The target is an AsnC family transcriptional regulator from Paracoccaceae.

Target sequence (residues named without a prefix): MHCVFVQFRCTPGKTYEVARAIYDREIVSELFSTSGDWDLIAKVYIPADEDVGHYLSENLFGVPDIVRTLTTMTFKAF

Starting antibody Fv (heavy chain H:, light chain L:, each numbered sequentially): VH: EVKLQESGPGLVAPSQSLSITCTVSGFSLSSKGVNWVRQPPGKGLEWLGMIRPFGDAIYNSALKSRLSISKDNSKSQVFLKMNSLQTDDTARYYCARKNYGSDDSGTIYWGQGTSVTVSS VL: DIELTQSPASLAVSLGQRATISCRASKSLDDILSGSPFWYQQKPGQPPKLLIYLDSKRASGVPDRFWGSGSGTDFTLNIHPVEEEDAATYYCQHRYLFIKTFGAGTKLEIK

Predicted complex (target, then binder):
Amino acid sequence: MHCVFVQFRCTPGKTYEVARAIYDREIVSELFSTSGDWDLIAKVYIPADEDVGHYLSENLFGVPDIVRTLTTMTFKAF
Amino acid sequence: EVKLQESGPGLVAPSQSLSITCTVSGFSLSSKGVNWVRQPPGKGLEWLGMIRPFGDAIYNSALKSRLSISKDNSKSQVFLKMNSLQTDDTARYYCARKNYGSDDSGTIYWGQGTSVTVSS
Amino acid sequence: DIELTQSPASLAVSLGQRATISCRASKSLDDILSGSPFWYQQKPGQPPKLLIYLDSKRASGVPDRFWGSGSGTDFTLNIHPVEEEDAATYYCQHRYLFIKTFGAGTKLEIK
Repeated sequence: MHCVFVQFRCTPGKTYEVARAIYDREIVSELFSTSGDWDLIAKVYIPADEDVGHYLSENLFGVPDIVRTLTTMTFKAF
Repeated sequence: EVKLQESGPGLVAPSQSLSITCTVSGFSLSSKGVNWVRQPPGKGLEWLGMIRPFGDAIYNSALKSRLSISKDNSKSQVFLKMNSLQTDDTARYYCARKNYGSDDSGTIYWGQGTSVTVSS
Repeated sequence: DIELTQSPASLAVSLGQRATISCRASKSLDDILSGSPFWYQQKPGQPPKLLIYLDSKRASGVPDRFWGSGSGTDFTLNIHPVEEEDAATYYCQHRYLFIKTFGAGTKLEIK
């Protein structure tokens, strides 16, 4: 499994609706609201033999009111 | 095409264990979660639990002590085990997966369900 | 934990009229992670079919004569105009994170 972090910028006023829709996809391990340039951050485990971009696009990025995303790949957990 | 199919024992004696298998096709269990729901005859729906793509299971708190959900990704199978059966565990047992993709939400793929009767 | 009380347990509605089914939560669902209840239709011998999900959206293929409304503890499923194929049992469902709880159901008959 790959562990990735996905940050989301949401349409203004829609962050809570986006968060509920993200949870409804049943693939996020954890989800937090954040301050600053991003509205949400998710921790997602992705099968090691999957294309990360395709997996996220197919299973997560179809949620309405996501304006922008940033995916951070991880290499090693301590 | 996404399909789910439950298979189970049909008739089980009280105090015994229930084992039901949900066999899936058209998707990978490493990519999608699967939920278990039961319905006693003539009664409402009860969510039992789910298994997430990375193998972590989440349970209805009222049943947690008797319930185990696991899977085998290579066989495309999800397993429900329930211990210490009583007559009020008589129900139709379903497995289900939410449909979510790039543009669609709000469809759920259900198995046809398997009937389990707990009787002496 | 949240309990859902559906009312009435059954109702009969004339063809073309409006059916209103109530779902009352034991505490407010204004929590950011809860949202409005989901609604399901179940006909005899069939698995349930999702009608209303996520903030009262209609599921794919569900006609617009079905809609959900309400806030706080009081929610409704509305059907107008009622048609013959709407005879079924309807369930509300609360979801908190991954935990799901169903109401006891409301049977709709066409008179």

All structures and binding outcomes here are computed predictions, not measurements.

## Mutant 1: CDR-L2

Does the L:D55S mutant bind less or more avidly than the starting design, our first baseline?

Prediction: Less avidly. The aspartate forms a salt bridge with target R20, while serine makes no lasting contact. That bridge apparently outweighs repulsion from nearby E17, so L:D55 stays.

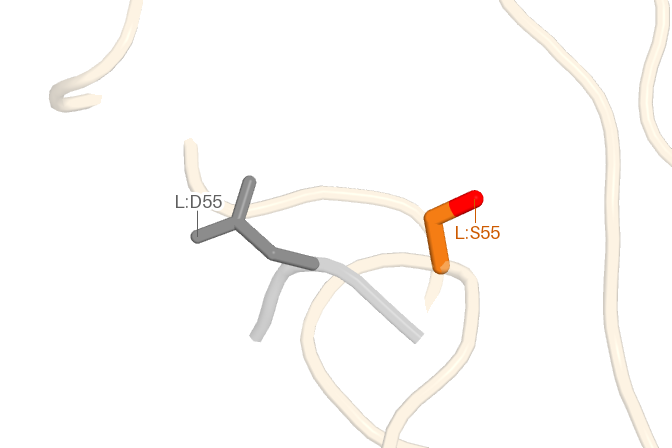
L:D55S, with the old binder overlaid on the new pose and no target residue near enough to draw; close-ups show old side chains gray, new ones orange and target residues blue. Each close-up shows one of several predicted models, with close polar atoms joined by dashes; the text follows the consensus of the predictions, so the two can differ.

## Mutant 2: CDR-H2

Any binding penalty from H:M50K?

Prediction: Yes, a penalty. Methionine rests against target E26. Lysine forms a salt bridge there, but H:N35 loses its hydrogen bond to E26. With L:K100 already pairing with that glutamate, another positive charge may be one too many. Methionine stays.

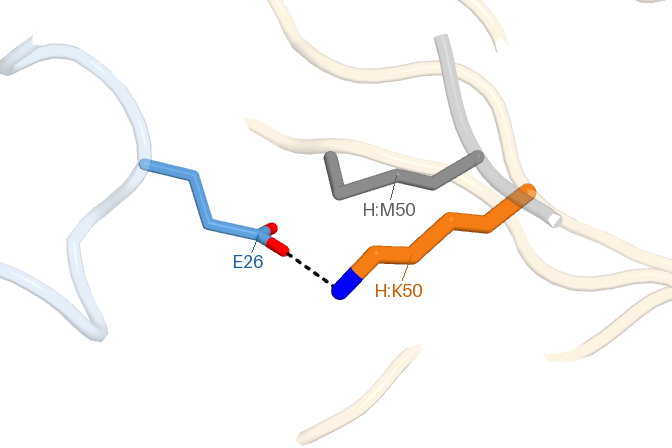
H:M50K beside target E26.

## Mutant 3: CDR-L1

Does L:S34N leave affinity intact?

Prediction: Yes, affinity is intact. Both polar side chains only graze target R20, so little seems at stake. The baseline keeps serine.

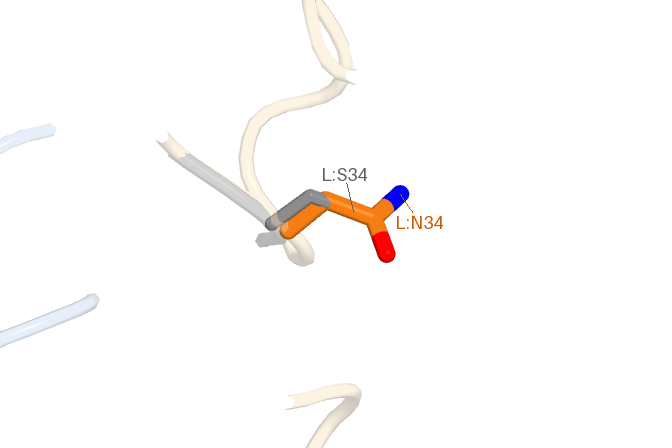
L:S34N, with no target residue near enough to draw.

## Mutant 4: CDR-L1 and CDR-L2

With L:S34F, L:F38L and L:L54F, is binding weaker or stronger?

Prediction: Weaker. L:F54 keeps leucine's contacts with target R20 and D24 but misses A21. L:F34 still only brushes R20, L:L38 loses a faint touch on D24, and L:K100's salt bridge to E26 disappears. No single mutation can be blamed, and none is kept.

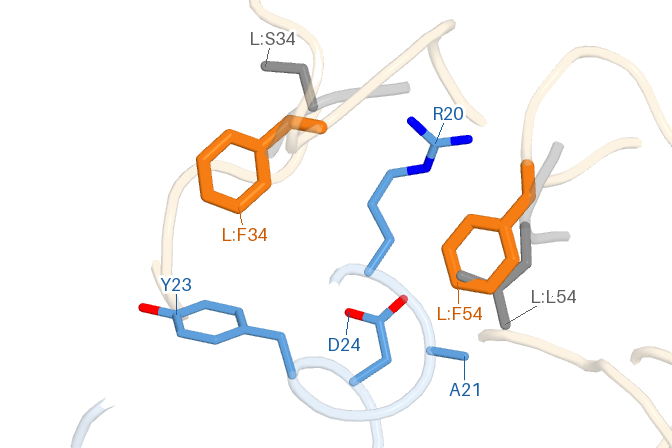
L:L54F and L:S34F with target R20, A21, Y23 and D24.

## Mutant 5: CDR-H3 and the light chain

Do H:Y100V, L:F38I and L:Y53A carry a binding cost?

Prediction: Yes, they do. Valine still lies against target R25 but loses tyrosine's hydrogen bond to its backbone, and H:G101 lets go of R25 too. Neither light-chain position had a firm contact, though either could support the loops. All three are discarded.

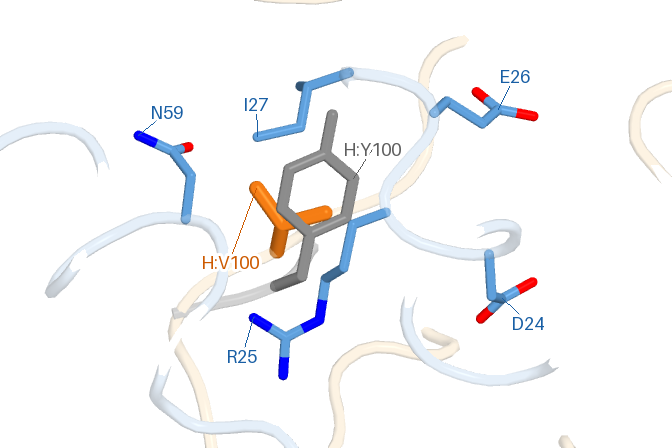
H:Y100V with target D24, R25, E26, I27 and N59.

## Mutant 6: CDR-L1

Is affinity preserved after L:I32L?

Prediction: Yes, it is about the same. Packing against target Y16 and a backbone hydrogen bond to R20 both go, suggesting they are dispensable. Isoleucine stays.

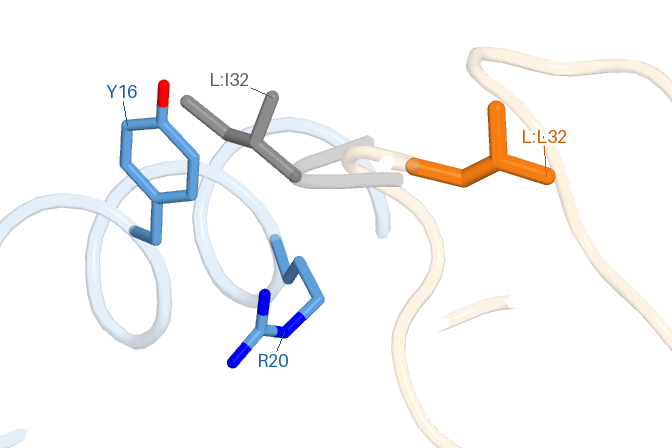
L:I32L with target Y16 and R20.

## Mutant 7: CDR-H3

Would you expect H:Y100D to bind less or more avidly?

Prediction: Less avidly. Aspartate gives up the packing and hydrogen bond at target R25, merely skimming R25 and E58. A short acid seems a poor substitute for the ring's reach, even beside arginine. Tyrosine stays.

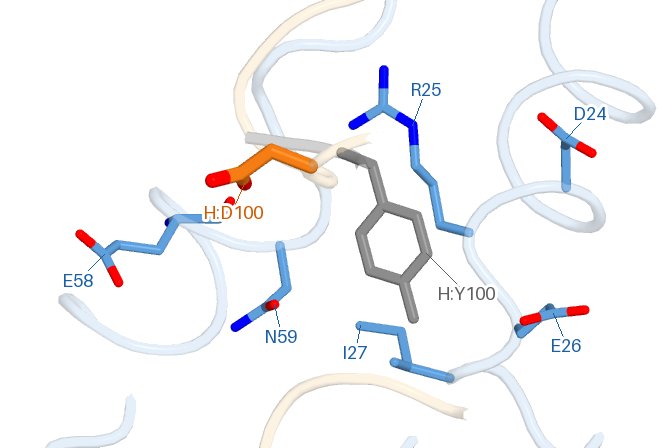
H:Y100D among target residues including D24, R25 and E58.

## Mutant 8: CDR-L1

Any binding penalty from L:F38H?

Prediction: None; it's a bonus. Histidine, like phenylalanine, hardly reaches target D24. However, H:Y100 now packs against D24 and hydrogen-bonds to it, while H:Y100 and H:G101 lose their hydrogen bonds to R25. The benefit may be indirect, with a polar ring better suiting this charged neighbourhood. This becomes the baseline.

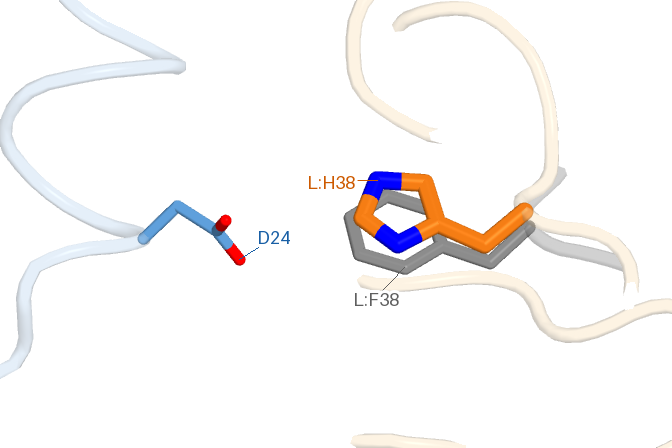
L:F38H beside target D24.

## Mutant 9: CDR-H1 and CDR-H3

Do H:K32N, H:K98Y and H:Y100W leave affinity intact?

Prediction: No, it drops sharply. Replacing the lysines removes H:K32's hydrogen bond to target N59 and H:K98's salt bridge to D24. Tryptophan lies against D24 but hydrogen-bonds to R25 instead. Losing positive charge against an acidic surface is a plausible cause, though not isolated. The baseline stands.

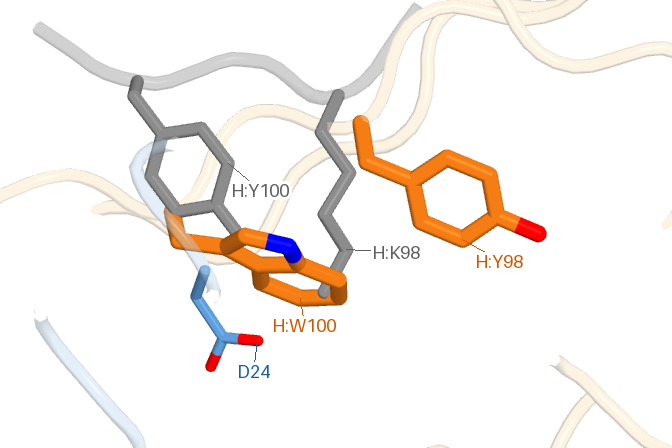
H:Y100W and H:K98Y near target D24, with the old binder overlaid on the new pose.

## Mutant 10: CDR-H1 and the light chain

Do H:S30R, L:G35E and L:D55Q loosen or tighten binding?

Prediction: They loosen it. Arginine keeps the contact with target P47 and adds a salt bridge to D49. But L:E35 brings negative charge near D24, and L:Q55 loses the bridge to R20, as serine did. These costs probably outweigh the gain, and the set is dropped.

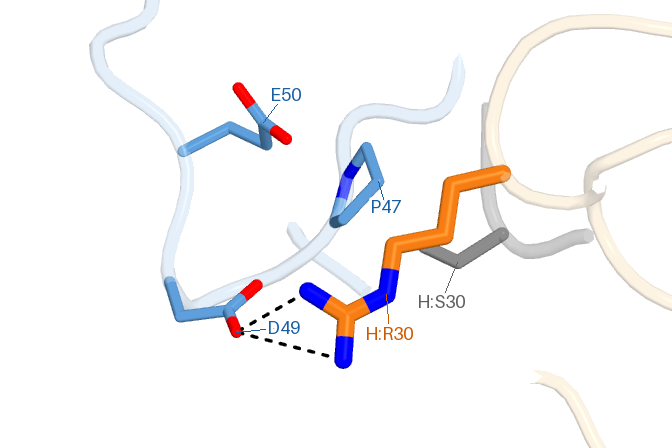
H:S30R with target P47, D49 and E50.

## Mutant 11: CDR-H3

Is there a binding cost to H:D104G?

Prediction: None, and no bonus either. Aspartate only skirts target R25, G62 and P64, so its side chain seems to contribute little. The baseline is unchanged.

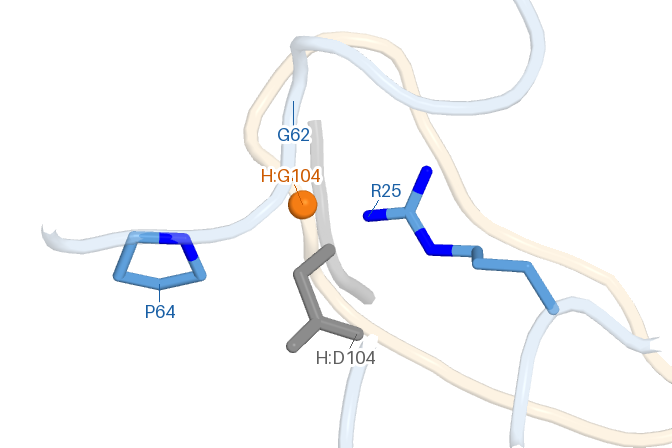
H:D104G with target R25, G62 and P64.

## Mutant 12: CDR-H1, CDR-H2 and CDR-L3

Is affinity unchanged by H:G33A, H:F54W and L:L97E?

Prediction: No, it increases. Alanine settles against target E26, which glycine scarcely reached. Tryptophan spreads from Y45 across I27, V28 and S29, and H:K98 gains a salt bridge to E26. L:E97 gives up leucine's contact with Y23. Fuller heavy-chain packing may explain the gain, but credit belongs to the set, which forms the new baseline.

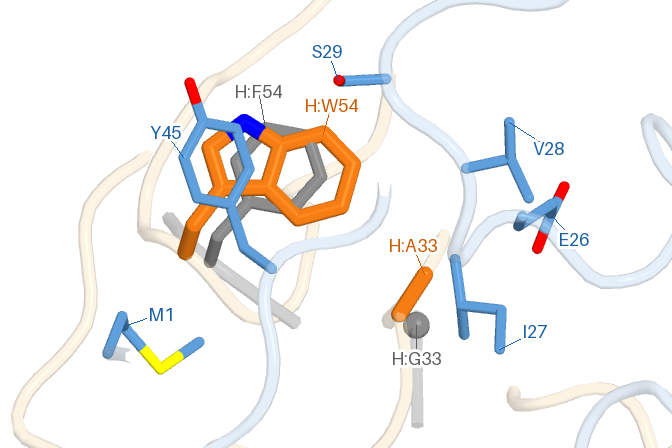
H:F54W and H:G33A with target M1, E26, I27, V28, S29 and Y45.

## Mutant 13: CDR-H1 and the light chain

Does a mutant with H:S30L, L:Y53S and L:L54K bind less or more avidly?

Prediction: Far less avidly. H:L30 still meets target P47, and the framework's L:S53 loses a marginal contact with D24. L:K54 leaves A21 and forms a salt bridge with D24, while H:K98 loses its own bridge there. The lysines may compete for that aspartate. Nothing is carried forward.

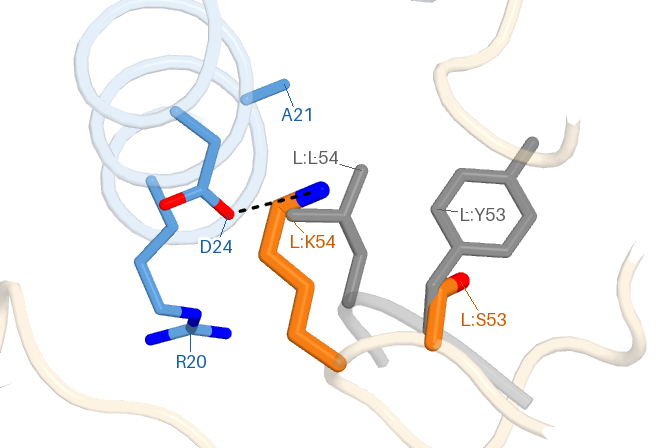
L:L54K and L:Y53S with target R20, A21 and D24.

## Mutant 14: CDR-H3 and the light chain

Any binding penalty from H:D103S, L:S34N and L:L54P?

Prediction: Yes, a penalty. Proline forfeits leucine's packing along the target helix at R20, A21 and D24, and H:S103 loses a backbone hydrogen bond to R25. L:S34N alone was neutral earlier, so suspicion falls on the other two. The baseline holds.

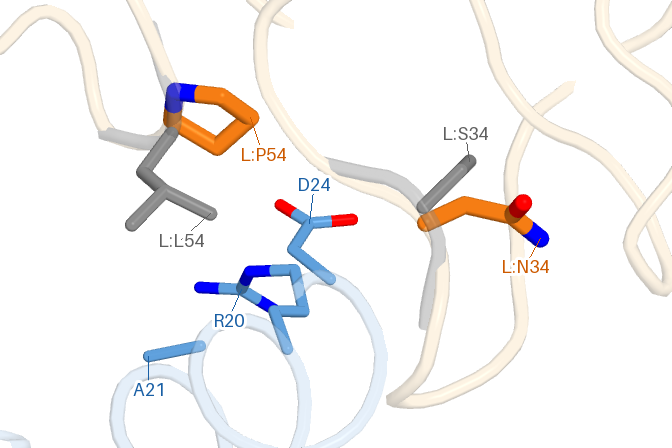
L:L54P and L:S34N with target R20, A21 and D24.

## Mutant 15: CDR-H1

Does H:S31R leave affinity where it was?

Prediction: No, it rises. Serine hydrogen-bonds to target E50 and, through its backbone, to Y55. Arginine forms salt bridges with E50 and E58, plus a backbone hydrogen bond to N59. Alongside it, H:S30 engages E50 and H:K32 pairs with E58. A long, positive side chain appears well matched to this acidic patch, and it joins the baseline.

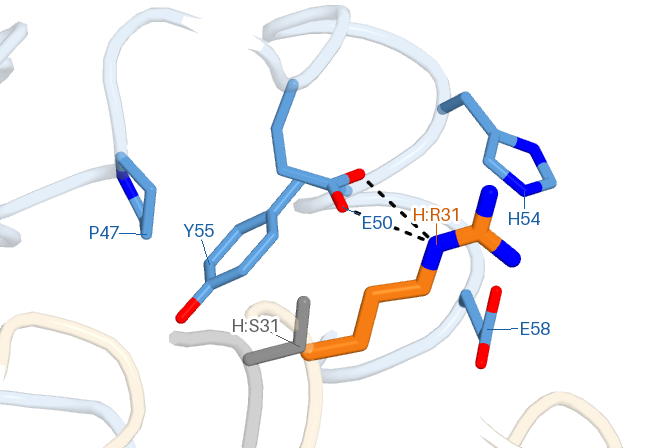
H:S31R with target P47, E50, H54, Y55 and E58.

## Mutant 16: CDR-L1

Is binding weaker or stronger with L:G35N?

Prediction: About equal. Asparagine, like glycine, only brushes target R20. L:L33 gains a backbone hydrogen bond to R20 without evident benefit, so glycine stays.

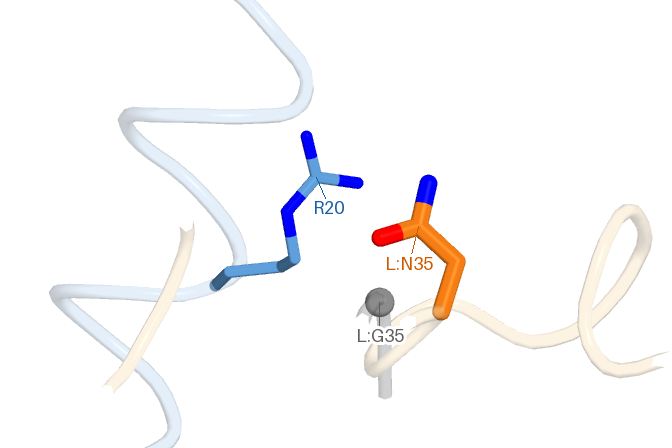
L:G35N beside target R20.

## Mutant 17: CDR-L1

Does binding pay a price for L:G35R?

Prediction: No, nor does it gain. Where glycine made glancing contact, arginine puts like charge near target R20. New contacts from L:L33 and L:D55 to R20 may offset the repulsion. The mutation is not kept.

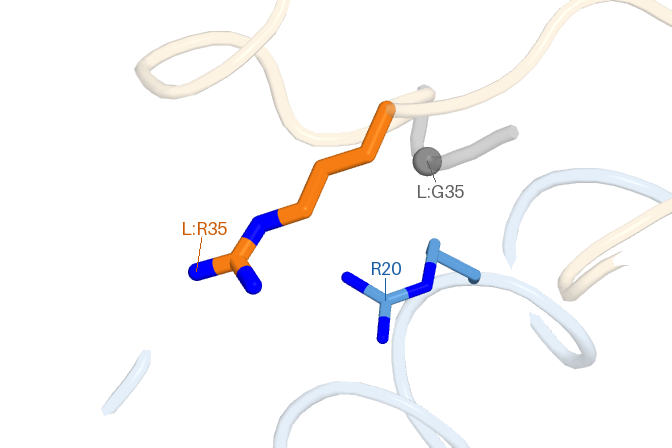
L:G35R beside target R20.

## What does this target want?

The best design is mutant 15, carrying H:S31R, H:G33A, H:F54W, L:F38H and L:L97E. It is predicted to bind far better than the start, with a confidently modelled interface.

Final sequence: VH: EVKLQESGPGLVAPSQSLSITCTVSGFSLSRKAVNWVRQPPGKGLEWLGMIRPWGDAIYNSALKSRLSISKDNSKSQVFLKMNSLQTDDTARYYCARKNYGSDDSGTIYWGQGTSVTVSS VL: DIELTQSPASLAVSLGQRATISCRASKSLDDILSGSPHWYQQKPGQPPKLLIYLDSKRASGVPDRFWGSGSGTDFTLNIHPVEEEDAATYYCQHRYEFIKTFGAGTKLEIK

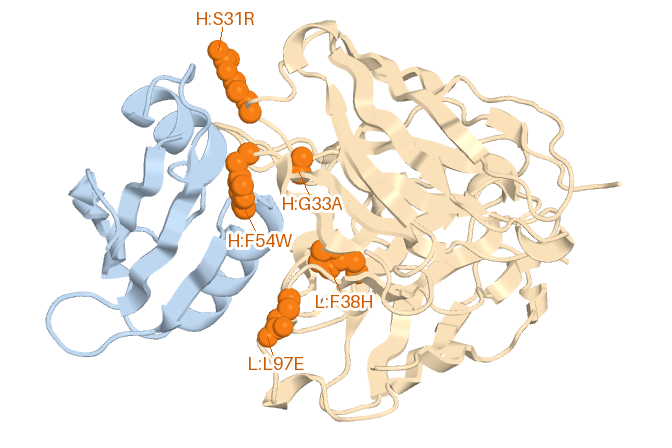
The final complex, with the target pale blue, the binder pale orange and side chains that differ from the start as orange spheres.

The predictions favor positive side chains facing the target's acids: H:R31 and H:K32 at the E50 and E58 patch, and H:K98, L:R95 and L:K100 around D24 and E26. Target R20 calls for the opposite charge, supplied by L:D55.

They also favor tyrosine at H:100 against R25, histidine at L:38 near D24, and methionine over lysine at H:50. A broad ring at H:54, alanine at H:33 and leucine at L:54 appear to supply useful packing, though that evidence comes only from combined mutations.

The predictions argue against removing the bridge to R20, shrinking H:Y100, or crowding more lysines around acids that already have partners. Single mutations at L:32, L:34, L:35 and H:104 make little predicted difference.